# Reading an antibody interface on a bacterial cupin: a guided self-test

A phenylalanine set among polar neighbours gives this site its character: a small greasy patch on the target's strands, ringed by arginine and asparagine, with flexible loops on either side. The target is a WbuC cupin fold metalloprotein domain from Bacteria. The binder is an antibody Fv, with its heavy chain variable domain called HC and its light chain variable domain called LC. Every structure here is a model, and every verdict on binding is a computed estimate drawn from predicted interfaces; nothing has been measured.

Target sequence: MTLIDQTLLDALSTEARQAPRGRKNRNFHPSDDFPAHRLLNAIEPGSYVMPHRHLDPAKGETIVVVRGAVGIVLFDDEGAVTATHRLVAGGEVVGIDLPAGTWHSVLGLQPGSVFFEAKAGPYVAMQAAERAPWAPAEGDAAATAYQTSLAQRFA

Starting design: VH: EVQLLESGGGLVQPGGSLRLSCAVSGIILSNYRMNWVRQAPGKGLEWIGIIWPDGETNYATWAKGRFTISRDNSKNTVYLQMNSLRAEDTAVYYCARLRYDPFEGFYFDLWGQGTLVTVSS VL: DIQMTQSPSSVSASVGDRVTITCQSSPSIASITVSWYQQKPGKAPKLLIYENITLQSGVPSRFSGSGSGTDFTLTISSLQPEDFATYYCGGFNGVTDTATFGGGTKVEIK

Computed backbone of the complex, before any changes:
């Protein structure tokens, strides 16, 4: 049994700040093939999550912010932003349920932001068609400017 | 227990061809990205290429055109076809699973034991 | 292609010593996650650390990783007899969908 307390959240956010990608997950499911995947994700401002989607109709995901604030950006098939959603722990909007097939990216809007995620197992490696062809890959020279442009939509 | 087992290595003459197999057990191969990595005697690790679940591939520049990765999900097996072999292709060949998640990054979490290919006249 | 420059190429050490191995990526790719692998003679590489700092399950806590940007470090805080091996850093470049490994560091008994 593991309590999700401030000590656990602080440790996860510390790992995220130390990671070069500015984020870190904590899985509660015991293996890749477990049918119910549940995890925490710590994400710091400036972290770039490449826009992606899940094509398997069973792979919708629910996100609930546990601490801080998280931005969700939705895109059409050509990469135009179609919606933004600000999710805030304890606020008016605390979470989002994303259907499978939805192009999205996730941003940390405050230092120390953590969200809970639930999705169906088993793990399946992301396919090429699930990566946004119109967005820079992580590590691309254009990635920082692109992430900044997404973050400005929440300013 | 998850295992990756390479086979098909052996002695081959320069200019020859060889097909290596990586038999996968304990997981559903079609869920994972698989890679080939080689190591010449006394040398470091050298990445050859990757195959995605949907069959897309990418290769190191030096391997492109001579080496082809394929998969047969019904046999839970990944293959490396090597053509126009040269003495410098002498190495132990490993298959390896690449794990990626948007929040975990990239890493090779499982490796086979390797199969030796010797290219010599 | 990303180059991973690893140093030193070898180190001679005694049981109980602190060993530090460094790895530098060039060109710099800010979001590269570096992983560390141990390889004993005649054996396959074994994952020790991923995402720069995260220990793989079953890896002893005497192993630790650190670093960011282009500079990464593997530390063995108190070398044990089973730790004499060759160590590699590695990274996958998500821009080009290619992997690369450092040249390796052989840790030898003095």
């Amino acid at each position: 049994m593991t309590l999700i307390d401030q000590t656990l959240l602080d440790a996860l956010s510390t790992e995220a700040r130390q990671a070069p990608r500015g984020r870190k997950n904590r899985n509660f499911h015991p293996s890749d093939d477990f049918p119910a995947h549940r995890l925490l994700n710590a994400i710091e401002p400036g972290s770039y999550v490449m826009p992606h989607r899940h094509l398997d109709p069973a792979k919708g995901e629910t996100i609930v912010v546990v601490r801080g604030a998280v931005g969700i950006v939705l895109f059409d098939d050509e990469g135009a932003v179609t919606a933004t959603h600000r999710l805030v722990a304890g606020g008016e909007v605390v979470g989002i349920d994303l259907p499978a097939g939805t192009w999205h990216s996730v941003l940390g809007l405050q230092p120390g932001s953590v969200f809970f995620e639930a999705k169906a197992g088993p793990y399946v490696a992301m396919q090429a068609a699930e990566r946004a062809p119109w967005a820079p890959a992580e590590g691309d020279a254009a990635a920082t400017a692109y992430q900044t442009s997404l973050a400005q939509r929440f300013a | 227990e998850v295992q990756l087992l390479e086979s098909g290595g052996g002695l081959v003459q320069p200019g020859g061809s060889l097909r290596l197999s990586c038999a996968v057990s304990g997981i559903i191969l079609s869920n994972y990205r698989m890679n080939w990595v080689r190591q010449a005697p006394g040398k470091g690790l050298e990445w050859i290429g990757i195959i995605w679940p949907d069959g897309e591939t990418n290769y190191a520049t030096w391997a492109k055109g001579r080496f082809t990765i394929s998969r047969d999900n019904s046999k839970n097996t990944v293959y490396l076809q090597m053509n126009s072999l040269r003495a410098e292709d002498t190495a132990v060949y490993y298959c390896a699973r690449l794990r990626y998640d948007p929040f975990e990054g990239f890493y090779f979490d499982l490796w086979g034991q390797g199969t030796l290919v010797t290219v010599s006249s | 292609d990303i180059q991973m420059t690893q140093s030193p190429s070898s180190v001679s050490a005694s049981v109980g010593d602190r060993v530090t191995i460094t790895c530098q990526s060039s060109p710099s790719i800010a979001s590269i996650t570096v992983s560390w692998y141990q390889q004993k003679p005649g054996k396959a590489p074994k994952l020790l650390i991923y995402e720069n700092i995260t220990l793989q399950s079953g890896v002893p806590s005497r192993f630790s990783g650190s670093g960011s940007g282009t500079d990464f470090t593997l530390t063995i805080s108190s070398l044990q007899p089973e730790d004499f091996a060759t160590y590699y850093c590695g990274g996958f470049n998500g821009v080009t969908d290619t992997a690369t490994f450092g040249g390796g560091t052989k840790v030898e008994i003095k």

Numbers simply count along each chain as shown. The phenylalanine is the target's Phe115. In the starting model, HC Phe103 reaches it, along with the target's Ile43 and Val49. HC Tyr32 and Arg99 both engage the target's Asp32, while LC Asp97 pairs with its Arg131. Each design below is compared with the best design so far.

## LC serine 31 to aspartate, LC valine 95 to asparagine

Serine 31 lies in CDR-L1 and valine 95 in CDR-L3. Would the variant carrying both edits bind the target better or worse than the best design so far?

Neither; it is predicted to bind about the same, so the best design so far stays. Ser31 only grazes the target's Pro20, Glu138 and Gly139, whereas Asp31 forms a salt bridge with the target's Arg21. Residue 95 makes slight contact before and after. Perhaps the target's negative Glu138 nearby offsets what the new charge pair offers.

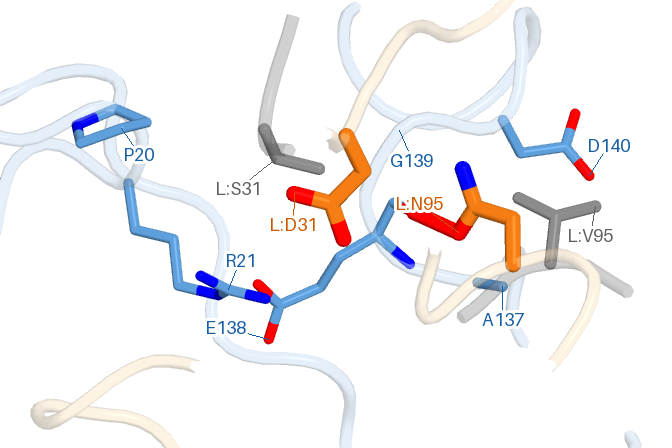
Close-up of LC serine 31 to aspartate and valine 95 to asparagine, with the old side chains gray, the new ones orange and target residues including Arg21, Glu138 and Gly139 blue. Each close-up shows one of several predicted models, with close polar atoms joined by dashes; the text follows the consensus of the predictions, so the two can differ.

## HC aspartate 101 to glutamate, HC phenylalanine 103 to threonine, LC serine 31 to arginine

Two edits fall in CDR-H3 and one in CDR-L1. Does this variant bind the target more tightly or more loosely than the best design so far?

Neither; the prediction has it binding about as well, and the best design so far is kept. Thr103 loses Phe103's contacts with the target's Asn41, Ile43, Val49 and Phe115, but gains a hydrogen bond to Asn25. Glu101 now rests against the target's Tyr123, and LC Arg31 hydrogen-bonds to Thr144. These polar gains may make up for the lost greasy contact, though the edits cannot be separated.

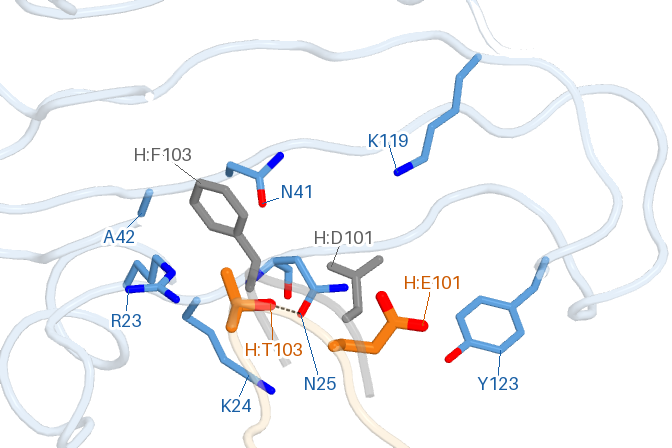
Close-up of HC phenylalanine 103 to threonine and aspartate 101 to glutamate, with target residues including Arg23, Asn25, Asn41 and Tyr123.

## HC glycine 105 to lysine

Glycine 105 sits in CDR-H3, just grazing the target's Arg21. Is lysine here a gain-of-affinity substitution?

No, it is predicted to reduce affinity, and the edit is dropped. The model cannot place Lys105 reliably, so its new contacts can't be read. A likely reason is that a long, positive side chain is a poor replacement for glycine beside the positive Arg21.

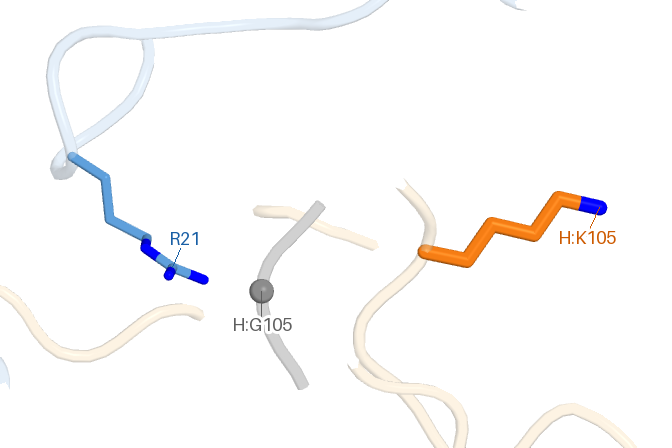
Close-up of HC glycine 105 to lysine, laid onto the earlier design's pose, with the target's Arg21.

## LC aspartate 97 to glutamate

Aspartate 97, in CDR-L3, forms a salt bridge with the target's Arg131. How does the glutamate variant fare against the target compared with the best design so far?

It is expected to fare about equally, so aspartate stays. Glu97 keeps the negative charge on a longer side chain, yet in this model it only brushes Arg131 and the salt bridge is gone. The even result suggests that this one bridge adds little to the predicted binding.

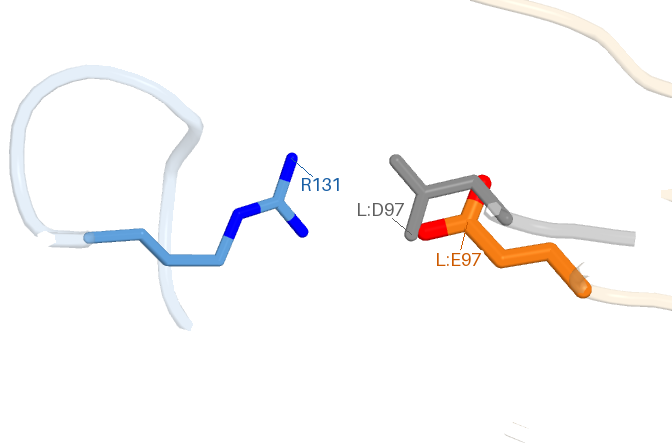
Close-up of LC aspartate 97 to glutamate, with the target's Arg131.

## HC arginine 99 to lysine, HC phenylalanine 103 to histidine

Both residues belong to CDR-H3. Is binding to the target worse or better with this pair of edits?

Neither; it is predicted to be unchanged, and neither edit is carried forward. Lys99 keeps the salt bridge with the target's Asp32 but gives up Arg99's contact with Tyr123. His103 loses Arg23, Ile43, Val49 and Phe115, while gaining a hydrogen bond to Asn41. As a smaller, more polar ring, histidine may trade greasy contact for polar contact, with no clear net effect.

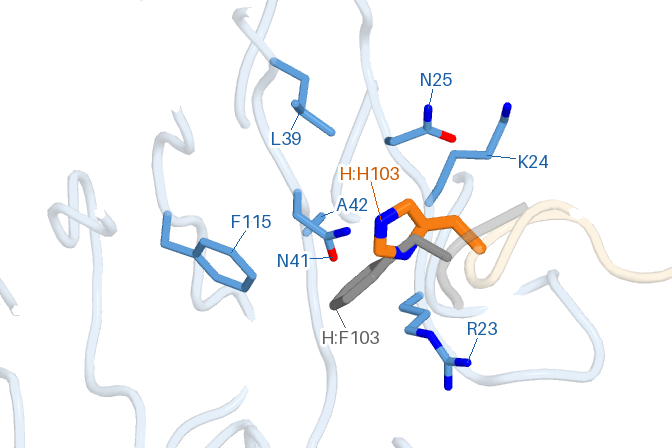
Close-up of HC phenylalanine 103 to histidine, with target residues including Asn25, Asn41 and Phe115.

## HC asparagine 31 to tyrosine

Asparagine 31, in CDR-H1, touches the target's Val124, and its backbone hydrogen-bonds to the backbone of Ala125. What is the expected effect of tyrosine here on binding?

It is expected to enhance binding, and this becomes the best design so far. Tyr31 keeps both contacts and adds the target's Pro122. The larger aromatic side chain probably covers more of this nonpolar loop. Elsewhere, HC Asp54 gains contact with the target's Gln127, while HC Arg99 loses Tyr123.

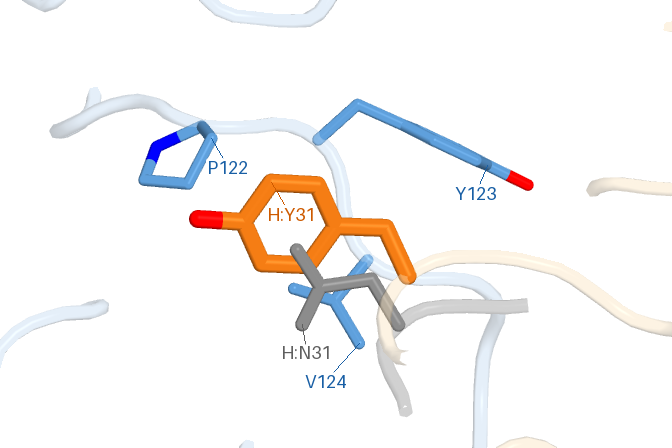
Close-up of HC asparagine 31 to tyrosine, with the target's Pro122, Tyr123 and Val124.

## HC isoleucine 28 to threonine, HC arginine 33 to glutamate, HC aspartate 54 to glycine

The first two edits are in CDR-H1, the third in CDR-H2. Would this variant bind the target better or worse than the best design so far?

Neither; the predicted binding is about the same, and Tyr31's design remains the best so far. Glu33 still touches the target's Ala125 but loses the hydrogen bond that Arg33's side chain makes to the backbone of Met126. Gly54 merely skims Gln127, and residue 28 has no steady target contact either way. The contacts shrink without a predicted cost, and they do not explain why.

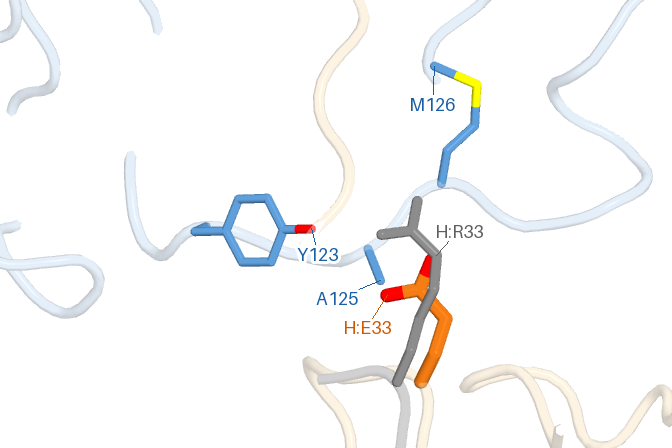
Close-up of HC arginine 33 to glutamate, with the target's Tyr123, Ala125 and Met126.

## HC tyrosine 32 to phenylalanine, LC valine 95 to alanine, LC aspartate 97 to glutamate

One edit is in CDR-H1 and two are in CDR-L3. Does this variant bind more tightly or more loosely than the best design so far?

More loosely, according to the prediction, so all three edits are dropped. Phe32 still meets the target's Tyr123 but loses the hydrogen bond to Asp32. LC Glu97 keeps its salt bridge with Arg131 this time, and Ala95 even gains a backbone hydrogen bond with Glu138. Losing the tyrosine hydroxyl beside a charged aspartate is a plausible cause, but no variant isolates it.

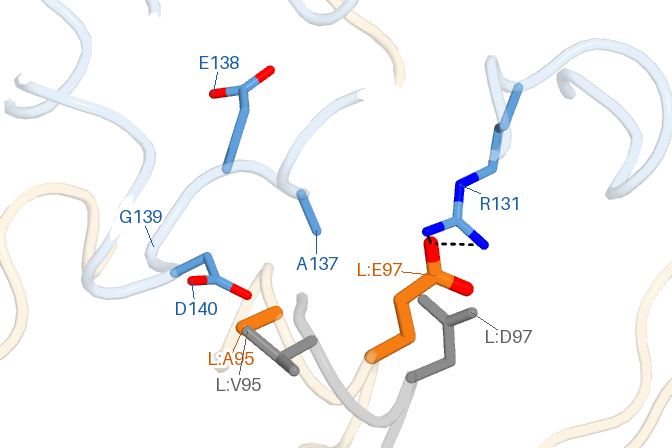
Close-up of LC valine 95 to alanine and aspartate 97 to glutamate, with target residues including Arg131, Glu138 and Asp140.

## HC arginine 33 to lysine, HC proline 102 to arginine, HC glutamate 104 to isoleucine

The first edit is in CDR-H1, the others in CDR-H3. Is this a gain-of-affinity combination?

No, it is predicted to reduce affinity by a large margin, and it is set aside. None of the three new side chains can be placed with confidence. Before the change, Pro102's backbone hydrogen-bonds to the target's Arg21 and Arg23, and Glu104 lies against Asn25. Bringing a positive arginine close to two target arginines may well hurt, but the edits arrive together and the blame cannot be assigned.

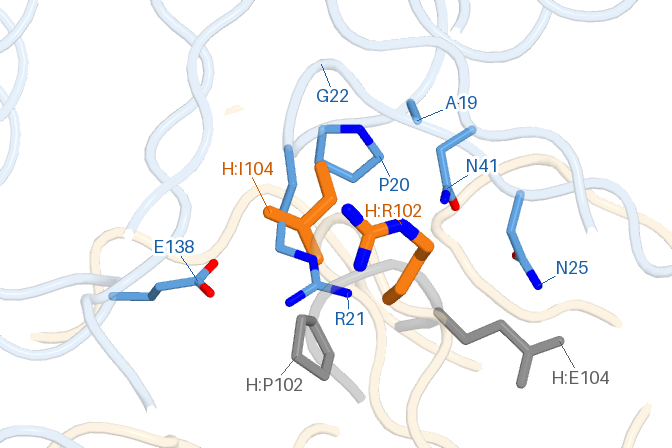
Close-up of HC proline 102 to arginine and glutamate 104 to isoleucine, laid onto the earlier design's pose, with target residues including Arg21, Asn25 and Glu138.

## HC tyrosine 31 to asparagine, LC isoleucine 32 to phenylalanine

The CDR-H1 edit restores the original asparagine; the other is in CDR-L1. How does this variant fare compared with the best design so far?

It is predicted to fare about equally, so Tyr31 and Ile32 stay. Asn31 loses the target's Pro122, but its side chain hydrogen-bonds to the backbone of Tyr123. LC residue 32 has no steady target contact in either form. That polar bond may partly replace the tyrosine's wider contact, which tempers confidence in the advantage of tyrosine.

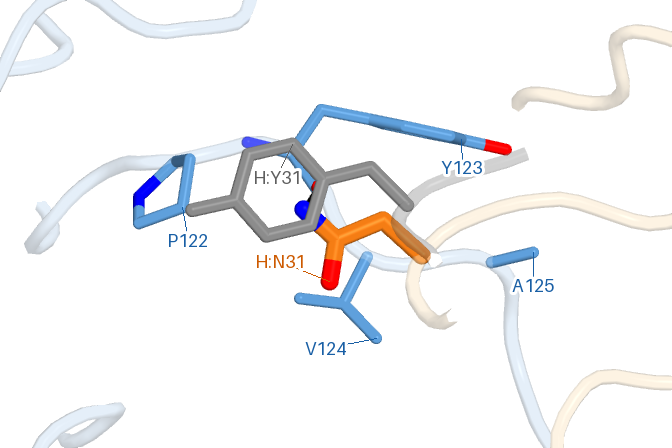
Close-up of HC tyrosine 31 to asparagine, with the target's Pro122, Tyr123, Val124 and Ala125.

## LC threonine 33 to proline, LC glycine 94 to leucine

These edits fall in CDR-L1 and CDR-L3. Is binding to the target worse or better with them?

Better, by prediction, and both edits are carried forward. Pro33 holds the same contact with the target's Pro20 that Thr33 has. Leu94 now settles against Glu138, where Gly94 offers no side chain. The added bulk probably helps fill the light chain's side of the interface, though the two edits are not tested apart.

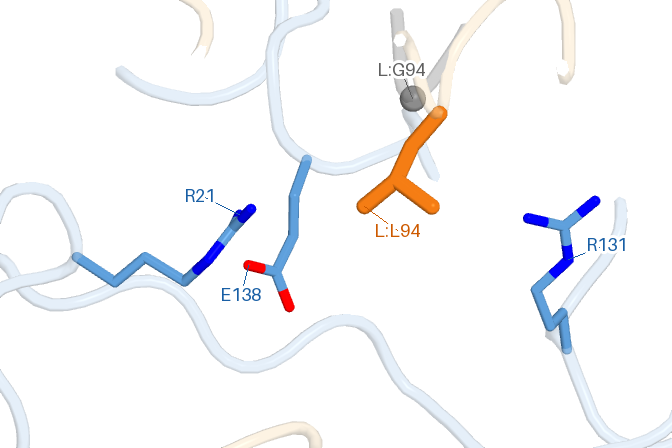
Close-up of LC glycine 94 to leucine, with the target's Arg21, Arg131 and Glu138.

## HC aspartate 54 to glutamine, HC proline 102 to tyrosine, HC glutamate 104 to asparagine

One edit is in CDR-H2 and two are in CDR-H3. What is the expected effect on binding?

It is expected to have no real effect, so the best design so far is unchanged. Tyr102 keeps the backbone hydrogen bond to the target's Arg23 and reaches His52 and Met126. Asn104 hydrogen-bonds to Lys24 and Asn25. Gln54 still touches Gln127 but loses a backbone hydrogen bond to it. The contacts look richer overall, yet they do not explain the flat result.

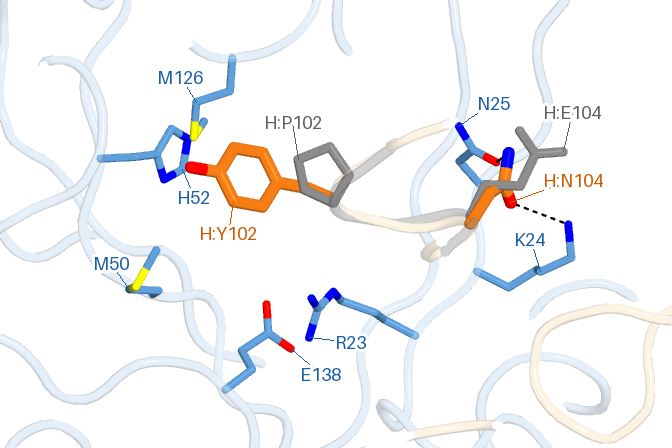
Close-up of HC proline 102 to tyrosine and glutamate 104 to asparagine, with target residues including Arg23, Asn25, His52 and Met126.

## HC proline 53 to isoleucine, HC tyrosine 100 to lysine

Proline 53 is in CDR-H2 and touches the target's Ala125 and Gln127. Tyrosine 100, in CDR-H3, lies against Met126. Would this variant bind better or worse than the best design so far?

Worse, and by a wide margin in the prediction, so neither edit is kept. The model places neither new side chain reliably. Swapping an aromatic ring for a charged chain beside Met126 is a reasonable suspect, but this design alone cannot clear isoleucine 53.

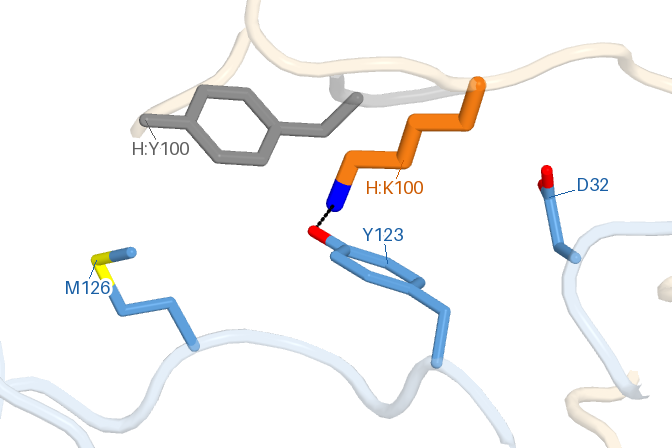
Close-up of HC tyrosine 100 to lysine, with the target's Asp32, Tyr123 and Met126.

## HC proline 53 to valine

The same CDR-H2 position is edited again, this time alone. Does the variant bind more tightly or more loosely than the best design so far?

More tightly, the prediction says, and valine 53 is carried forward. Val53 touches the same target residues as Pro53, Ala125 and Gln127, so its own contacts do not account for the gain. Neighbouring HC Trp52, however, now reaches Ala128 and Arg131, which may be where the benefit arises.

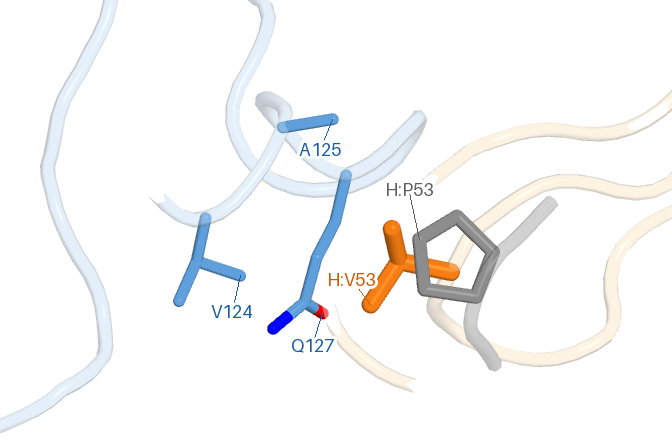
Close-up of HC proline 53 to valine, with the target's Val124, Ala125 and Gln127.

## HC arginine 33 to tyrosine, HC phenylalanine 103 to tryptophan

These edits are in CDR-H1 and CDR-H3. Is this a gain-of-affinity pair?

Yes, affinity is predicted to improve, and both edits are kept. Tyr33 still hydrogen-bonds through its side chain to the backbone of Met126, and now rests against Met126 as well as Ala125. Trp103 keeps Arg23, Asn41, Ile43, Val49 and Phe115, and adds Asn25. Larger aromatic surface probably suits both places, even though Trp52 loses its contacts with Gln127, Ala128 and Arg131. The pair is not separated.

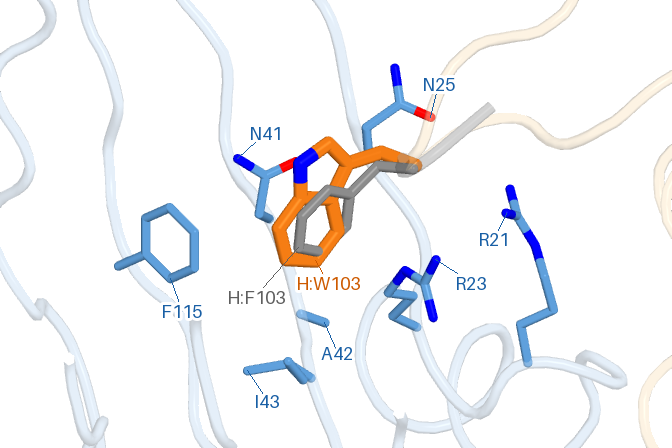
Close-up of HC phenylalanine 103 to tryptophan, with target residues including Arg23, Asn25, Ile43 and Phe115.

## HC tyrosine 31 to tryptophan, LC alanine 30 to serine, LC phenylalanine 92 to tyrosine

The edits lie in CDR-H1, CDR-L1 and CDR-L3. How does this variant fare compared with the best design so far?

It is predicted to fare better, and all three edits are kept. Trp31 retains the target's Pro122, Val124 and the backbone bond with Ala125, and adds Asp33. LC Ser30 only skims Gly139, as Ala30 does, and LC residue 92 has no steady contact before or after. The broader tryptophan is the likeliest contributor, but that remains an inference.

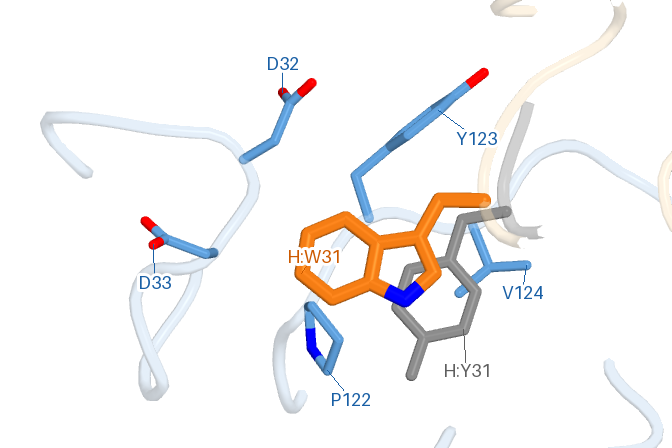
Close-up of HC tyrosine 31 to tryptophan, with the target's Asp32, Asp33, Pro122, Tyr123 and Val124.

## The overall best design

This last variant is the overall best, and it is predicted to bind far better than the starting design. It carries HC Trp31, Tyr33, Val53 and Trp103, with LC Ser30, Pro33, Tyr92 and Leu94.

Final design: VH: EVQLLESGGGLVQPGGSLRLSCAVSGIILSWYYMNWVRQAPGKGLEWIGIIWVDGETNYATWAKGRFTISRDNSKNTVYLQMNSLRAEDTAVYYCARLRYDPWEGFYFDLWGQGTLVTVSS VL: DIQMTQSPSSVSASVGDRVTITCQSSPSISSIPVSWYQQKPGKAPKLLIYENITLQSGVPSRFSGSGSGTDFTLTISSLQPEDFATYYCGGYNLVTDTATFGGGTKVEIK

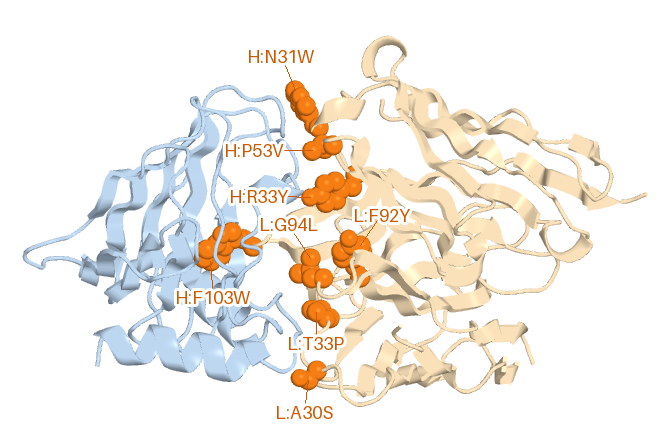
The whole final complex, with the target pale blue, the binder pale orange and the side chains that differ from the start shown as orange spheres.

## What does this target want from a binder?

The predictions favor a heavy chain that presents broad aromatic side chains. At HC 103, tryptophan suits the patch around the target's Phe115, Ile43 and Val49; threonine and histidine are tolerated in combinations, but bring no predicted gain. At HC 31, tyrosine or tryptophan suits the loop at Pro122 and Val124, although the return to asparagine costs little. Tyrosine at HC 33 looks promising beside Ala125 and Met126, and valine at HC 53 has the clearest support, having been tested alone.

Polar and charged partners matter around the edges. Keeping tyrosine at HC 32 and a positive residue at HC 99 preserves the links to the target's Asp32. A polar side chain at HC 104 suits Asn25. On the light chain, leucine 94 with proline 33 is favored as a pair, while residue 31 accepts either charge and residue 97 accepts either acid when changed alone.

What should be avoided? Lysine at HC 105 is the clearest case, since it is predicted to weaken binding by itself. Arginine at HC 102, near the target's Arg21 and Arg23, and lysine at HC 100, beside Met126, appear only in combinations with much weaker predicted binding, so caution there is sensible but not proven.